Researcher: The target is a DUF4442 domain-containing protein from Pseudomonadota.

Target sequence: MHSLPHVPPRQRARHAPSARHAGAEIDTVDKGRASARLPFRPEGLNHVGTQHAAALFALGETASGAAMAGTFAPMLLEVRPVAAEASIRYFGLAKGQVTADARVEAEPDALLEAVRSEGKVRFPVVVSLKGEDGIEIGEMMVDWHVSRRRS

Starting nanobody, numbered sequentially: QVQLQESGGGLVQAGDSLRLSCAASGRSFSDYVYGWFRQAPGKEREFVAASFFQPVIADSVKGRFTISRNNAKNTVYLQMNSLKPEDTAVYYCVALPVFPGSWRPGSDQDLYWGQGTQVTVSS

Co-folded model of the target and the binder:
């Protein structure tokens, strides 16, 4: 599904005020899983009444980071998490509020043990993006690298 | 960017209690995970406690130390009970960004550090 494939990348947005008004909101954080939403806001609509692709990418990044943070909560200040790579596929138009469900594609306790015993671990997080009707409109994969911080 | 200022350190006797405060200013208080590290003379810095969705306390101080926060005052606290001479250290408040965008590829994942407050526990 690639009928509207234009995606403007945003690589350097560090503290944009727009995050306070129309940005992603984390809903739940659990071990190995998290959910977030991108609220529907009339001011942010494109000409066909759907959310911009860049905002969907930001939503996926947020959910992915939350799932990583939930997994590593027992040692979050003791590790350096890095999202080494992220990719997204768009399947359809995002009308209305979009929800993200992120899951770590590995056993959370095994990841914690790997950092404790080997000092680092890499793992993917998969994020499903769904419109208000529950139909998946995109999928993101984030490759995480988590290592111990130097003391 | 966040700025952190610790207070409440001092000289106490073994068995006493002490409460450290960490005032955060700058960016929204809820955009960070806060915690405490300490560094004893001649030793590496070590983790003490973190305030995330659930508090995390280092094993070495579990049962004696607790961490809490007051969102209205943008302040994080470390309550230290049953203090021992081994707890003597400089205590640092730290913050890790967790706002949207803080984990994009290429982002700096370092902790923000306060200046530290000295805690000395005499026997």
């Amino acid at each position: 599904m690639h009928s509207l494939p234009h995606v403007p990348p945003r690589q350097r947005a560090r503290h944009a005020p727009s995050a306070r008004h129309a940005g992603a909101e984390i809903d739940t954080v659990d071990k190995g899983r998290a959910s977030a939403r991108l609220p529907f806001r009339p001011e942010g609509l494109n000409h066909v009444g759907t959310q911009h692709a860049a905002a969907l990418f930001a939503l996926g990044e947020t959910a992915s980071g939350a799932a990583m943070a939930g997994t590593f909560a027992p040692m979050l200040l003791e590790v350096r998490p890095v999202a080494a790579e992220a990719s997204i596929r768009y399947f359809g138009l995002a009308k209305g509020q979009v929800t993200a469900d992120a899951r770590v594609e590995a056993e959370p306790d095994a990841l914690l043990e790997a950092v404790r015993s080997e000092g680092k671990v890499r793992f993917p997080v998969v994020v499903s993006l769904k419109g208000e009707d529950g139909i998946e409109i995109g999928e993101m994969m984030v490759d995480w690298h988590v290592s111990r911080r130097r003391s | 960017q966040v700025q952190l200022q610790e207070s409440g350190g001092g000289l106490v006797q073994a068995g006493d209690s002490l409460r450290l405060s960490c005032a955060a200013s700058g960016r929204s208080f809820s955009d960070y995970v806060y915690g405490w590290f300490r560094q004893a003379p001649g030793k590496e810095r070590e983790f003490v406690a973190a305030s995330f969705f659930q508090p995390v306390i280092a094993d070495s101080v579990k049962g004696r130390f607790t961490i809490s926060r007051n969102n209205a005052k943008n302040t994080v606290y470390l309550q230290m009970n049953s203090l021992k001479p081994e707890d003597t250290a400089v205590y640092y408040c730290v913050a890790l960004p967790v706002f949207p965008g803080s984990w994009r590829p290429g982002s700096d994942q370092d902790l923000y550090w306060g200046q530290g407050t000295q805690v000395t526990v005499s026997s």

All structures and effects on binding here are computed, and none has been tested experimentally.

What do G35R and F53S do in the first round?

Modeller: The pair comes out far behind in the prediction, with no reliable binding pose. The binder's Gly35 grazed target Leu77, and its Phe53 rested on target Val29. Arginine may crowd the site and serine may sacrifice hydrophobic contact, but their effects can't be separated.

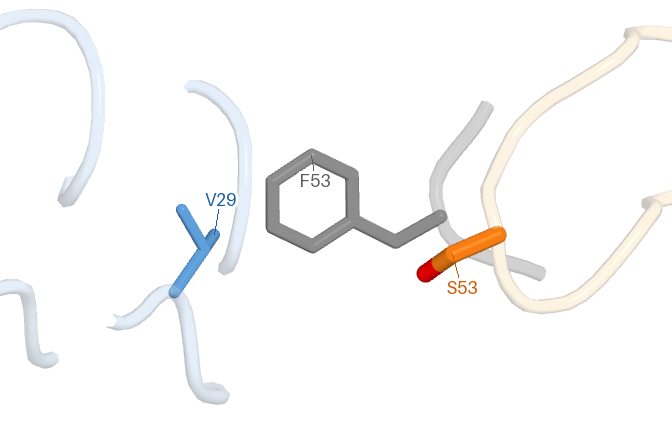
F53S overlaid on the parent's pose near Val29, with the old side chain gray, the new orange and target residues blue. In every panel, a dashed line is a polar contact in that particular model; a bond that most other predictions lack is treated as absent in the text.

Researcher: What about Q54E in CDR2?

Modeller: It is predicted to be harmless. Gln54 had no consistent partner, and glutamate reaches target Leu4 without apparent benefit. The parent stays.

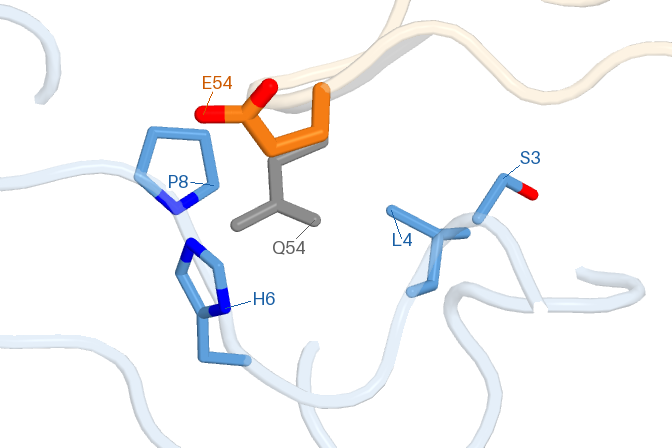
Q54E with target Ser3, Leu4, His6 and Pro8.

Researcher: And V94I in CDR3?

Modeller: The modelled interface deteriorates. Valine brushed target Leu77, whereas the larger isoleucine holds no contact. The pose moves, and binder Trp103 leaves target Gly65, a loss that a new hydrogen bond from binder Gln109 apparently doesn't offset.

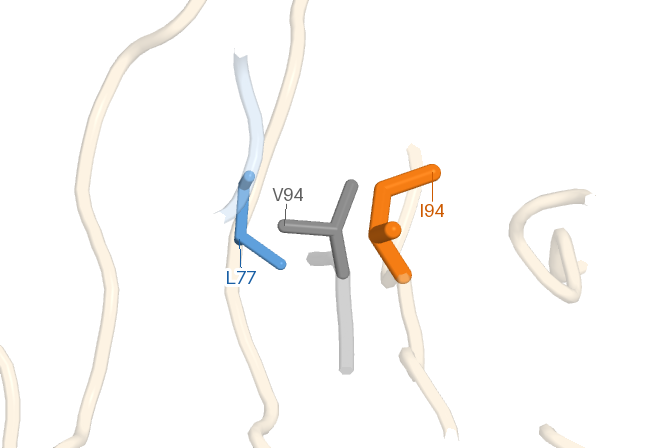
V94I beside target Leu77.

Researcher: How does F53L fare in CDR2?

Modeller: It is expected to enhance affinity and becomes the parent. Leucine lies against target Val29 just as phenylalanine did. A smaller aliphatic group may fit better, though the contacts don't show why.

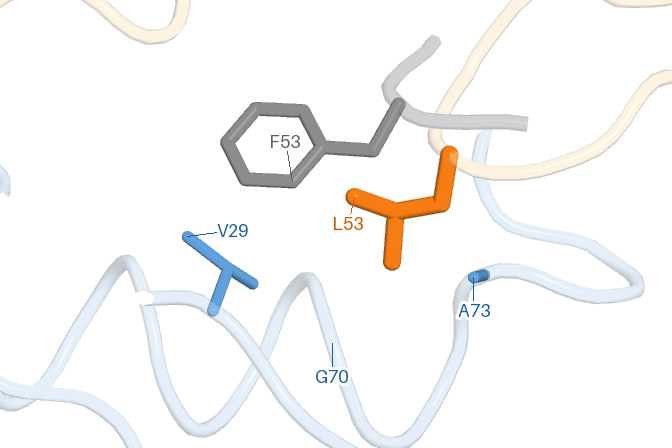
F53L with target Val29, Gly70 and Ala73.

Researcher: What happens with P100T in CDR3?

Modeller: The prediction is about level, so proline stays. A light touch on target Thr62 gives way to one on Arg20. The binder shifts and picks up contacts elsewhere, including target Ile26 and Ser151, for no net gain.

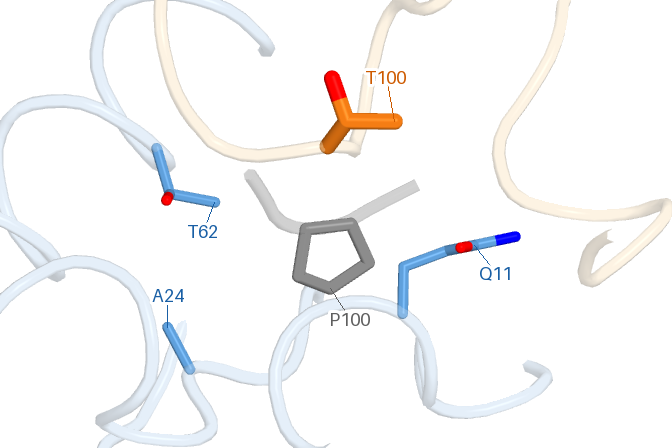
P100T with target Gln11, Ala24 and Thr62.

Researcher: What about V33A in CDR1 together with P105T?

Modeller: They are predicted to stabilize the complex, and both enter the parent. Valine sat against target Leu77, while alanine only skims Leu76 and Leu77. In CDR3, Pro105 lay on target Ala83; threonine instead hydrogen-bonds to Glu61 through both backbone and side chain, and rests against Glu85 and Ala86. Binder Asp108 also settles against target Arg80. Threonine's amide NH and hydroxyl, which proline lacks, plausibly suit that carboxylate, but neither edit appears alone.

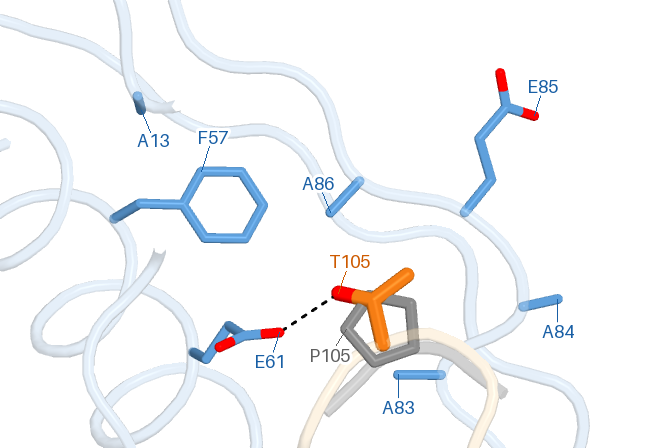
P105T with target residues including Glu61, Ala83, Glu85 and Ala86.

Researcher: And Q109D in the same loop?

Modeller: That edit is expected to reduce affinity. The Gln109 backbone hydrogen-bonded to target Arg149, but aspartate finds no lasting partner despite its complementary charge. The pose shifts and binder Thr105 loses its bonds to target Glu61, suggesting the loop is disturbed more widely.

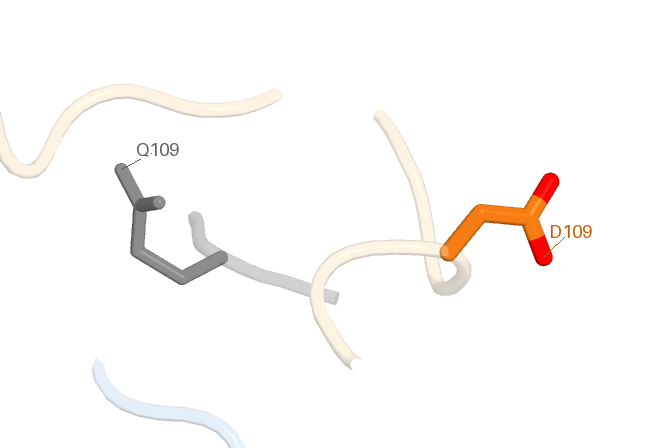
Q109D, with no target residue close enough to draw.

Researcher: Suppose Q109D is combined with D110P?

Modeller: The modelled interface deteriorates sharply. Asp110 formed salt bridges with target Arg80 and Arg149, which proline cannot do. Both edited positions disengage, and binder Asp108 loses Arg80 too. Since Q109D alone costs less, D110P probably adds damage through lost charge or a constrained backbone.

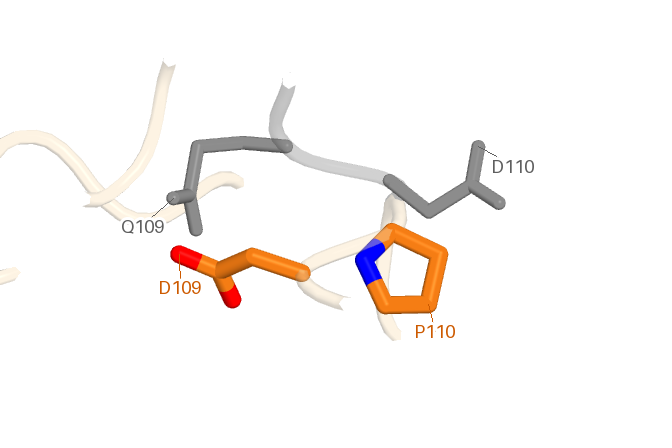
Q109D and D110P, with no target residue close enough to draw.

Researcher: What does a round with A33E and W103Y give?

Modeller: They are predicted to be very harmful, leaving no dependable pose. Ala33 bordered target Leu76 and Leu77, an unlikely home for a charge. Trp103 covered target Gly65, Met68, Pro81 and Trp144, which a smaller tyrosine may fill poorly. Either edit could be responsible.

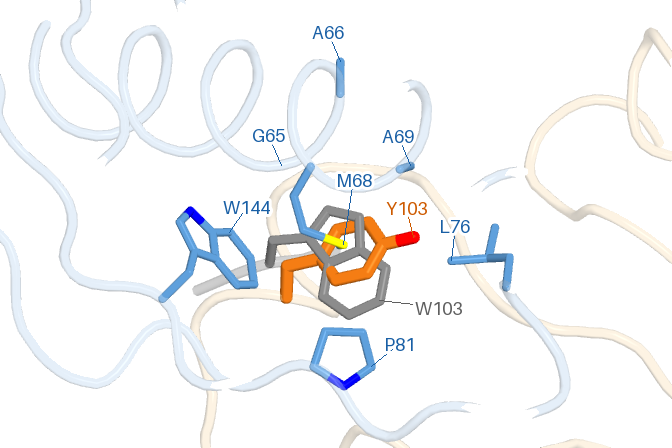
W103Y overlaid on the parent's pose, with target residues including Gly65, Met68, Pro81 and Trp144.

Researcher: How about G101I in CDR3?

Modeller: It comes out behind in the prediction. Glycine's backbone hydrogen-bonded to target Thr62, while isoleucine merely grazes His21. In the shifted pose, binder Trp103 gains a backbone bond to target Ala83, but binder Thr105 loses its bonds to Glu61. The loop may need glycine's compactness or flexibility.

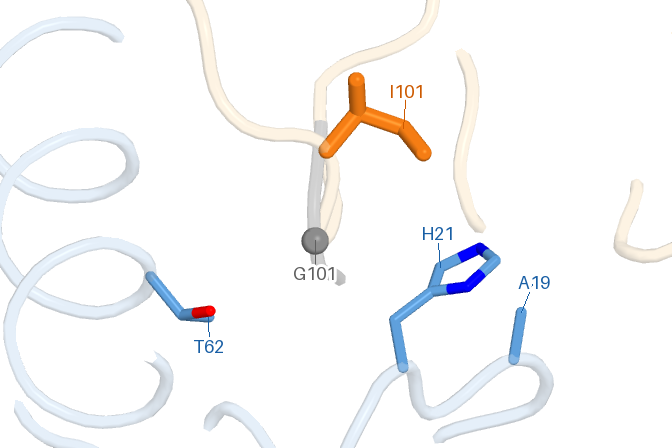
G101I with target Ala19, His21 and Thr62.

Researcher: And A50I in CDR2 with P100H?

Modeller: Together they are predicted to destabilize the complex greatly. Isoleucine extends alanine's contact with target Leu77 to Leu76, while histidine trades proline's seat on Thr62 for glancing contact with Ser18 and Arg20. Despite a new salt bridge elsewhere, binder Leu96 loses Leu77 and Thr105 loses its Glu61 bonds. Added bulk at either position might displace the binder.

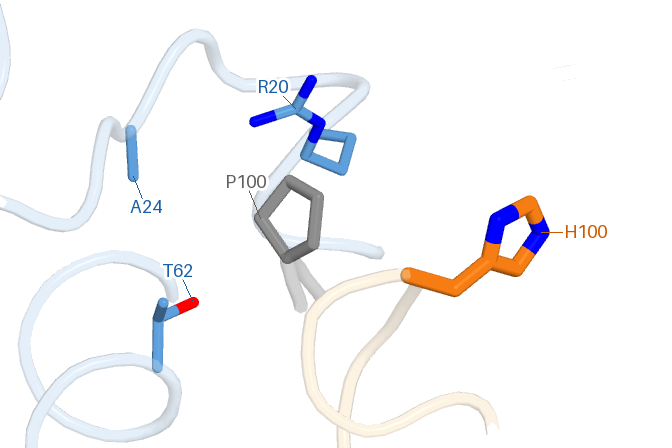
P100H with target Arg20, Ala24 and Thr62.

Researcher: What do L53F and F99L do?

Modeller: A large drop in affinity is expected. Position 53 still meets target Val29, and position 99 has no steady partner either way. Yet binder Phe47, Phe52 and Thr105 lose contacts with target Leu77, Ala73 and Glu61, respectively. The earlier preference for Leu53 may account for some of this, but the local contacts don't explain it.

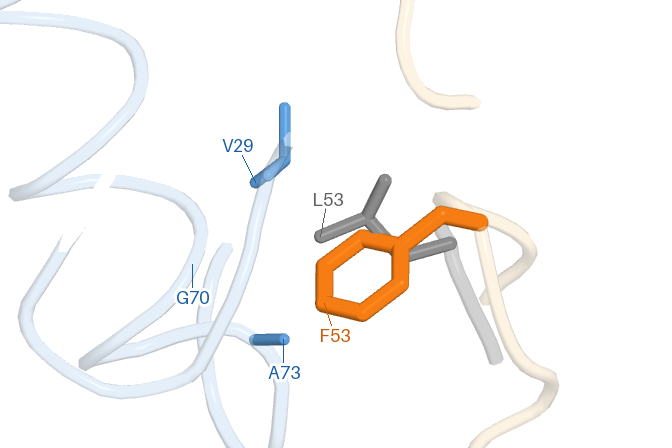
L53F with target Val29, Gly70 and Ala73.

Researcher: What about D108E in CDR3?

Modeller: The modelled interface is essentially unchanged in quality, and aspartate stays. Glutamate preserves the salt bridge to target Arg80 and also reaches Val82, so charge seems to matter more than length here.

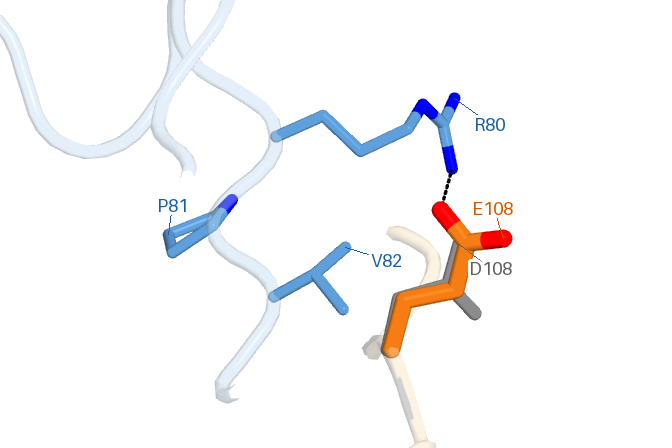
D108E with target Arg80, Pro81 and Val82.

Researcher: And F99R with T105R?

Modeller: The combination is predicted to be harmful. Position 99 remains unengaged. Arg105 gives up threonine's bonds to target Glu61 and lies on Val82 instead. As the pose moves, binder Arg104 pairs with Glu61, and the backbone bond to target Ala83 passes from binder Gly106 to Trp103. Arginine may be too long to replace threonine, though F99R could contribute.

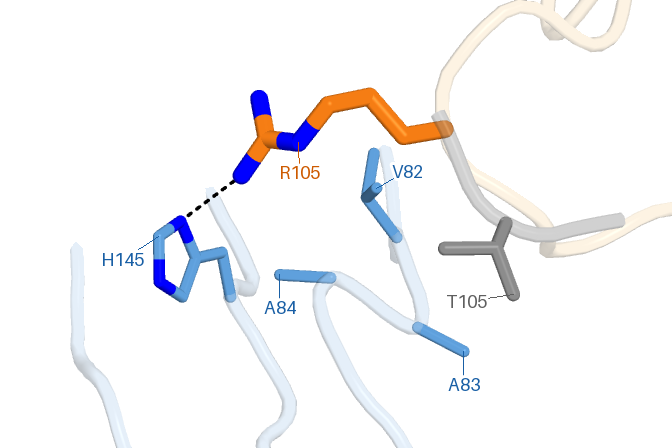
T105R with target Val82, Ala83, Ala84 and His145.

Researcher: How does T105R fare alongside G101I?

Modeller: This pair falls behind the parent in the prediction. The hydrogen bonds from Gly101 to target Thr62 and from Thr105 to Glu61 give way to faint contacts. Binder Gly106 releases target Ala83, and Asp108 releases Arg80. G101I is unfavorable alone, so arginine's share is unclear.

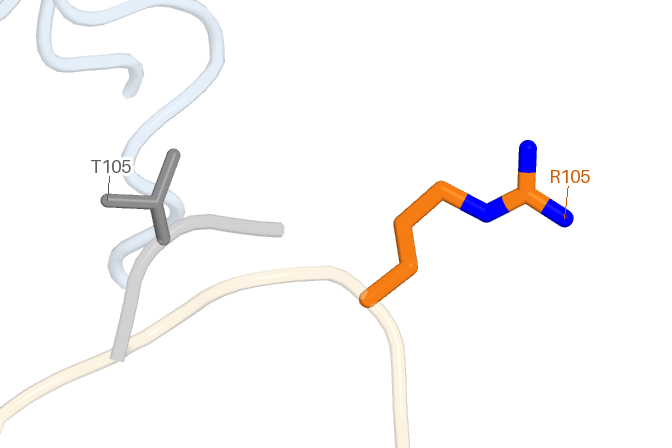
T105R, with no target residue close enough to draw.

Researcher: Which design is best overall, and what does this target want?

Modeller: The parent carrying V33A, F53L and P105T comes out far ahead of the start, with a confidently predicted interface.

Its sequence is: QVQLQESGGGLVQAGDSLRLSCAASGRSFSDYAYGWFRQAPGKEREFVAASFLQPVIADSVKGRFTISRNNAKNTVYLQMNSLKPEDTAVYYCVALPVFPGSWRTGSDQDLYWGQGTQVTVSS

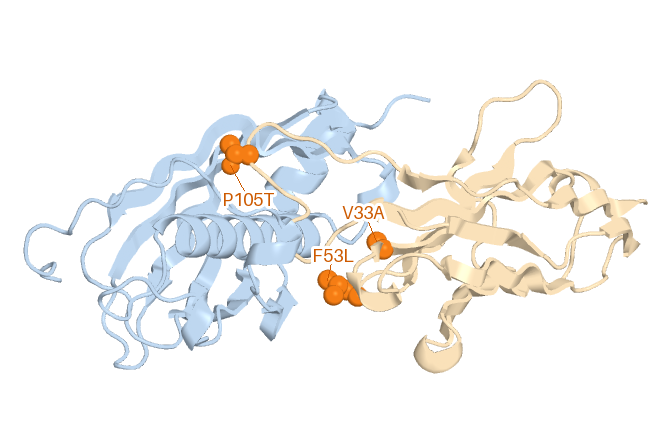
The final complex, target pale blue and binder pale orange, with side chains that differ from the start as orange spheres.

The predictions favor a hydrophobic face, with binder Phe47, Ala50, Phe52, Val56 and Leu96 covering the target from Ala69 to Glu78, and Leu53 on Val29. In CDR3, the favored design places a large aromatic, Trp103, against target Met68 and Trp144, and a small hydrogen-bond donor, Thr105, at Glu61. Binder Gly101, Gly106 and Gln109 supply backbone bonds to target Thr62, Ala83 and Arg149. The target's Arg80 and Arg149 appear to want acidic partners at 108 and 110, with either acid serving at 108.

The predictions argue against isoleucine at binder positions 94 and 101, aspartate at 109 and proline at 110. Less certainly, since these edits come only in pairs, they discourage charge or extra bulk beside target Leu76 and Leu77, and replacing binder Trp103 or Thr105.